Student: Which surface of this NAD(P)-dependent oxidoreductase does the minibinder cover?

Target: MSIVVTGATGHLGRHVVEQLLEKVPAEQVTAVVRTPEKAADFAAKGVKIAVADYNSPETFDNVFAAGDKVLLISGNEFDKGRPAQHQVVIDAAKAAGVALLAYTSAPGPLSAALADDHRATEEALLASGLPYSLLRNGWYNENYTENLAPALEHGAVVQAAGDGRISTASRADYAAAAVAVLTGEGHENSTYELGGDEAWSFAEYAAELSKQTGKEIAYNAVSVEAYIGILTGAGLPEPLAAVFAGVDASIEKGELLVTSGDLSRLTGRPTTPIATSIEAALKG

Starting binder: MFKFSKKFKKSIQYKFLLFFLNISEFFSGLFKNINFIDYFRDFLDSLDDDDKEKKEKLKKLLDDFKD

Tutor: Its first helix lies across the target's W139, Y140, N143 and Y144 and an oily patch formed by L231, L236 and F244. The following loop reaches the target's F78, L240 and V243. All structures and binding outcomes here are a model's predictions, with nothing measured.

Student: What do F16Y and F20Y, both in the binder's first helix, do?

Tutor: They are predicted to strengthen binding, and this design becomes the reference. Y16 keeps the old ring's contacts with the target's L231, L236 and F244 and adds a hydrogen bond to Y227. Y20 still touches F244 and now reaches F78. Tyrosine preserves aromatic packing while offering a hydroxyl, though neither mutation can take the credit alone.

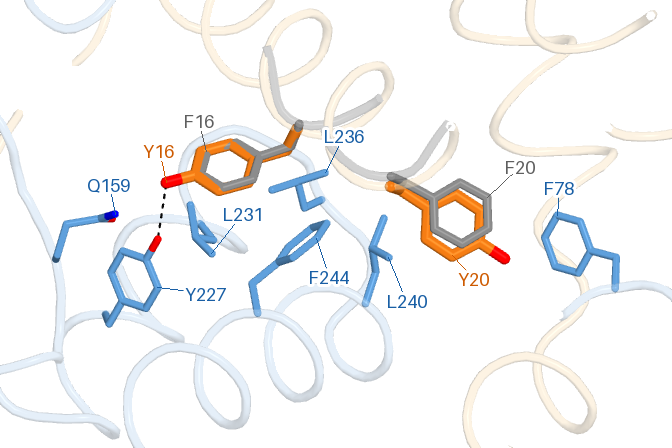
F16Y and F20Y near the target's F78, Y227 and F244, with old side chains gray, new ones orange and target residues blue. The close-ups each come from a single predicted structure, whose polar contacts are dashed; some don't hold up in repeat predictions, and the text doesn't count them.

Student: And Y16I with E25S, farther along that helix?

Tutor: Predicted affinity decreases sharply. I16 still meets the oily patch, and L240 too, but cannot hydrogen-bond to Y227. S25 retains backbone bonds to the target's R82 and H118 but loses glutamate's bond to Y140. Either loss could contribute.

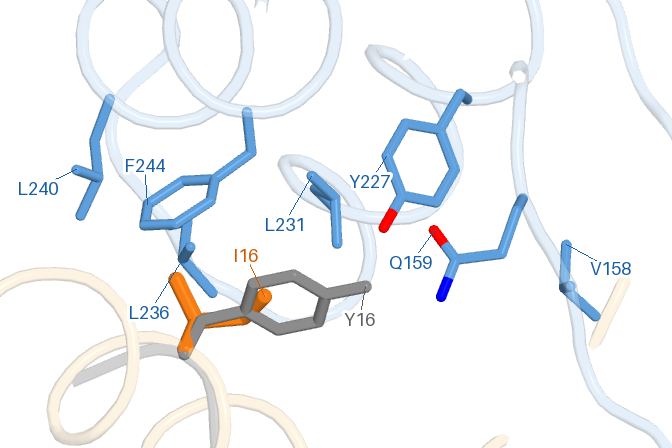
Y16I beside the target's Y227, L231, L236 and F244.

Student: What about Y16V and E25F?

Tutor: That variant is far less likely to bind, by the model. It has no reliable placement on the target, so there are no new contacts to read. Valine is much smaller than tyrosine, and phenylalanine lacks glutamate's polar tip, but those are only possible causes.

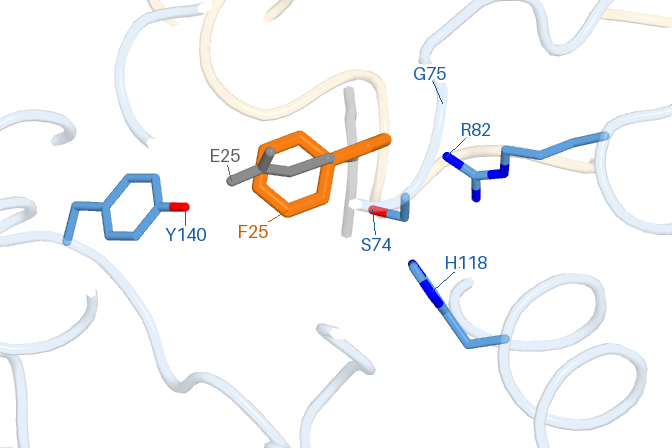
E25F with the target's R82, H118 and Y140.

Student: What does Y20N do on its own?

Tutor: It is expected to make a much weaker binder. Asparagine still touches the target's F244 but no longer reaches F78. A large ring probably suits this aromatic neighborhood better than a short, polar amide.

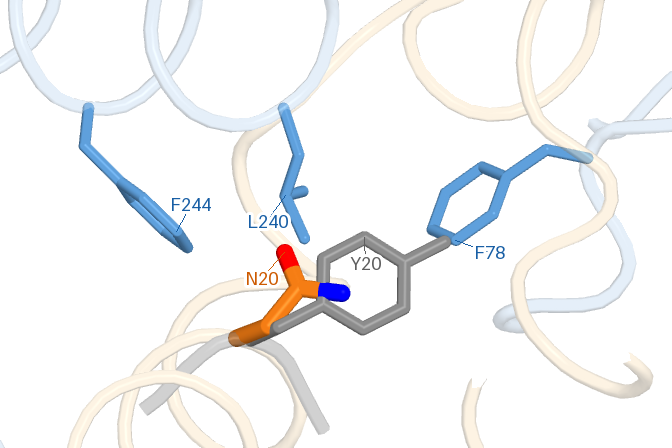
Y20N near the target's F78, L240 and F244.

Student: How about F8L in the first helix, with F31M in the loop after it?

Tutor: The pair is predicted to be neutral, so the reference stays. L8 keeps the target's P150 and H154 but leaves E153. M31 holds on to V243 and exchanges L240 for F78. Both positions seem to tolerate other hydrophobic side chains, unless opposing effects cancel.

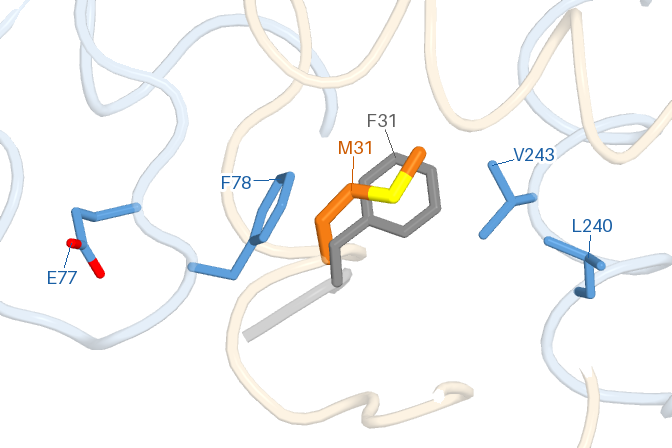
F31M among the target's F78, L240 and V243.

Student: And Q13M with F26Y, both in the first helix?

Tutor: Predicted affinity increases, and both mutations carry forward into a new reference. M13 gives up glutamine's hydrogen bond to the backbone of the target's A234 and rests against A234, G235 and L236, a nonpolar stretch suited to methionine. Y26 stays on W139 and Y140, adding a hydrogen bond to the G138 backbone and another from its own backbone to R82. Elsewhere, the binder's Y39 gains a bond to the G235 backbone, while salt bridges to the target's E146 and K38 disappear, so the gain has no single clear source.

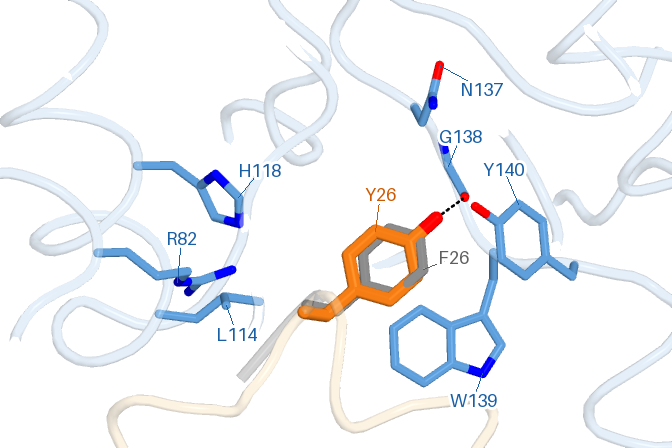
F26Y beside the target's R82, G138, W139 and Y140.

Student: What happens with F19Y, in the middle of that helix?

Tutor: It is predicted to be beneficial and joins the reference. The ring still lies against the target's N143, Y144 and F244, and now there is a hydrogen bond to Y144. Since this is the only mutation, the added hydroxyl is the likely cause: it finds a partner without sacrificing packing.

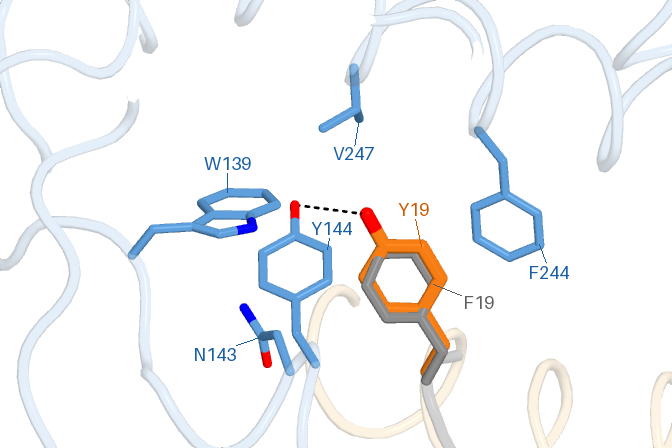
F19Y with the target's N143, Y144 and F244.

Student: What about L18K in the first helix and I37Y in the second?

Tutor: Together they are predicted to weaken binding. L18 only grazes the target's E146 and N147, and K18 merely brushes E146, forming no salt bridge despite the opposite charge. Y37 contacts F78 more fully than isoleucine does, while the binder's S28 loses F78 and its M13 loses A234. These small trades do not clearly explain the decline.

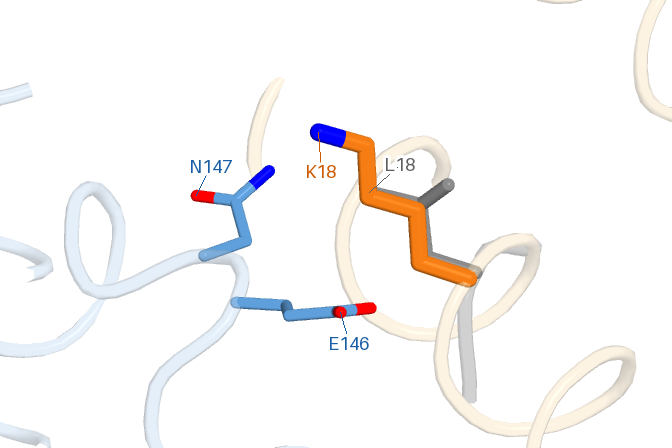
L18K near the target's E146 and N147.

Student: And S28Y with K32I, in the loop after the first helix?

Tutor: This design is expected to be a far weaker binder, and the model cannot place it with confidence. In the reference, S28 hydrogen-bonds to the backbone of the target's E77 and touches F78, while K32 has no lasting contact. Added bulk or lost charge might disturb the loop.

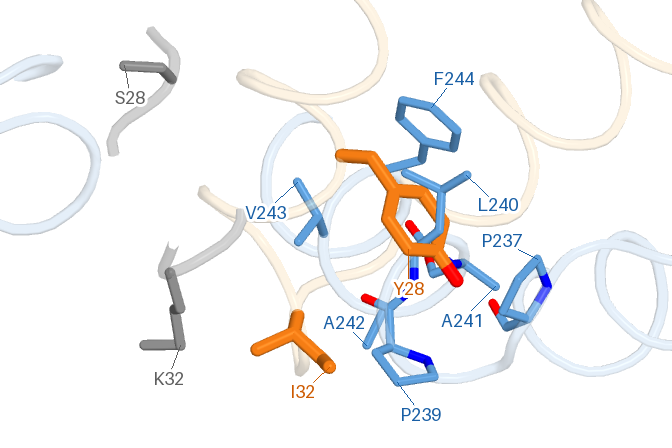
S28Y and K32I, with the variant laid onto the earlier design's pose and the target's P239, L240, V243 and F244 drawn.

Student: What does N33F do in that loop?

Tutor: It makes the design less likely to bind, by the model. N33 rests against the target's D79, whereas F33 finds no steady partner. An acidic neighbor probably suits an amide better than an oily ring. The binder's E25 also loses the salt bridge it makes to the target's R171 in the current reference.

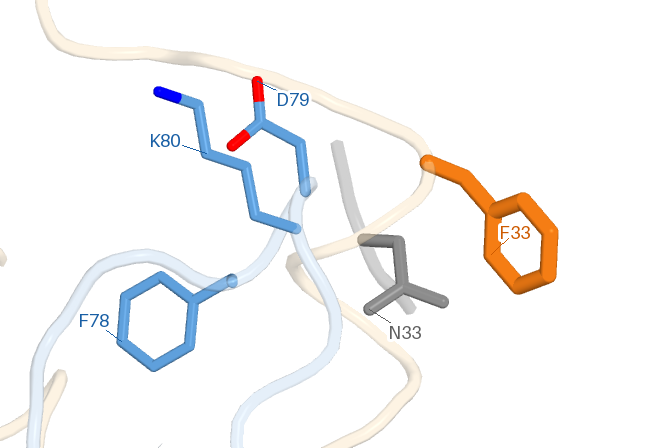
N33F near the target's F78, D79 and K80.

Student: How does Y39F, in the second helix, fare?

Tutor: Predicted affinity is essentially unchanged, and the reference keeps Y39. The ring stays on the target's P237, while the hydrogen bond to the G235 backbone goes with the hydroxyl. That bond apparently contributes little.

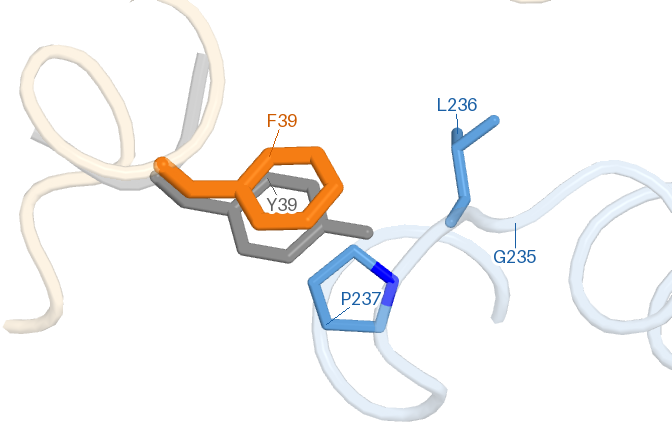
Y39F beside the target's G235, L236 and P237.

Student: What about S28Y alone?

Tutor: It is predicted to be deleterious, though less so than with K32I. Tyrosine keeps the bond to the target's E77 backbone, adds one to the F78 backbone, and spreads over N76, E77, F78 and R82. However, the binder's E25 loses R171 and its L30 loses V243. The larger residue may gain local contacts by displacing its neighbors.

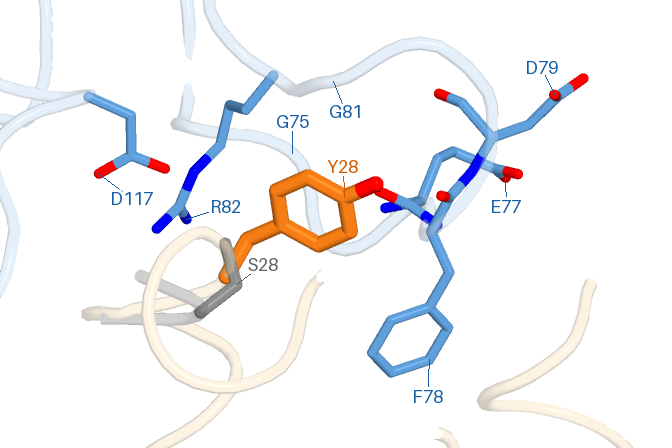
S28Y among the target's E77, F78 and R82.

Student: And F31W, in the same loop?

Tutor: Predicted affinity falls steeply. F31 sits on the target's L240 and V243; tryptophan keeps L240 but trades V243 for P239. The binder's E25 again loses R171, and its Y26 loses Y140 and a backbone bond to H118. Methionine appears tolerated here in the earlier pair, so the trouble may be the bulky, rigid double ring.

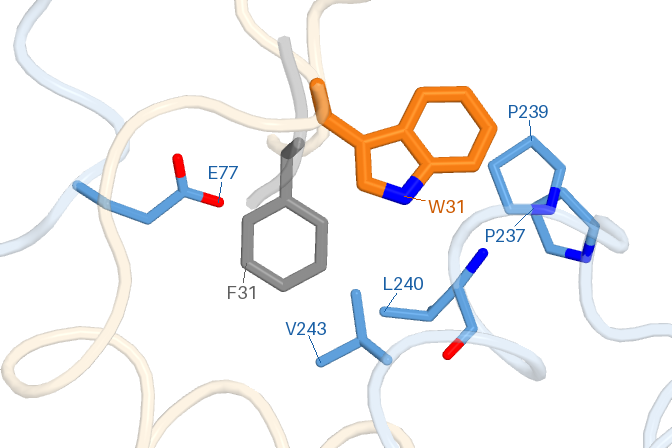
F31W near the target's P239, L240 and V243, with the old binder laid onto the new pose.

Student: What if N33F comes with N35I, just before the second helix?

Tutor: The pair is predicted to weaken binding greatly. F33 moves from the target's D79 to F78, while I35 loses the contact asparagine makes with F78. The binder's E25 and Y26 suffer the same losses as with F31W. The drop exceeds that for N33F alone, suggesting that N35I adds harm in this setting, perhaps because a branched side chain favors a different loop shape.

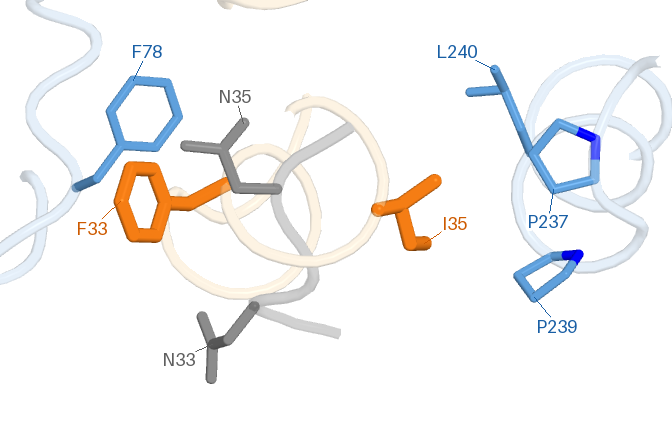
N33F and N35I near the target's F78, P237 and L240, with the old binder laid onto the new pose.

Student: Which design is best overall, and what does this target want?

Tutor: The best carries Q13M, F16Y, F19Y, F20Y and F26Y. It has a confidently modelled interface and is expected to be a much stronger binder than the start.

Final binder: MFKFSKKFKKSIMYKYLLYYLNISEYFSGLFKNINFIDYFRDFLDSLDDDDKEKKEKLKKLLDDFKD

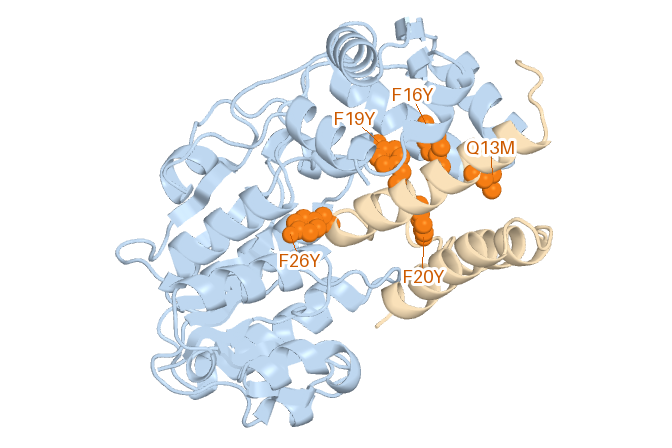
The whole final complex, with the target pale blue, the binder pale orange and side chains that differ from the start as orange spheres.

Tutor: The predictions favor an aromatic face on the binder's first helix. Y19 packs and hydrogen-bonds at the target's Y144, and position 20 prefers a large ring reaching F78. With evidence only from paired mutations, they also favor Y16 on the oily patch beside Y227, M13 along A234 to L236, Y26 against Y140, and a retained E25, which pairs with the target's R171.

In the binder's loop, they favor a small serine at 28, a moderately sized hydrophobic side chain at 31, and asparagines at 33 and 35. They disfavor shrinking the helix's central rings or adding bulk to the loop, where new local contacts can come at the cost of those made by E25 and Y26.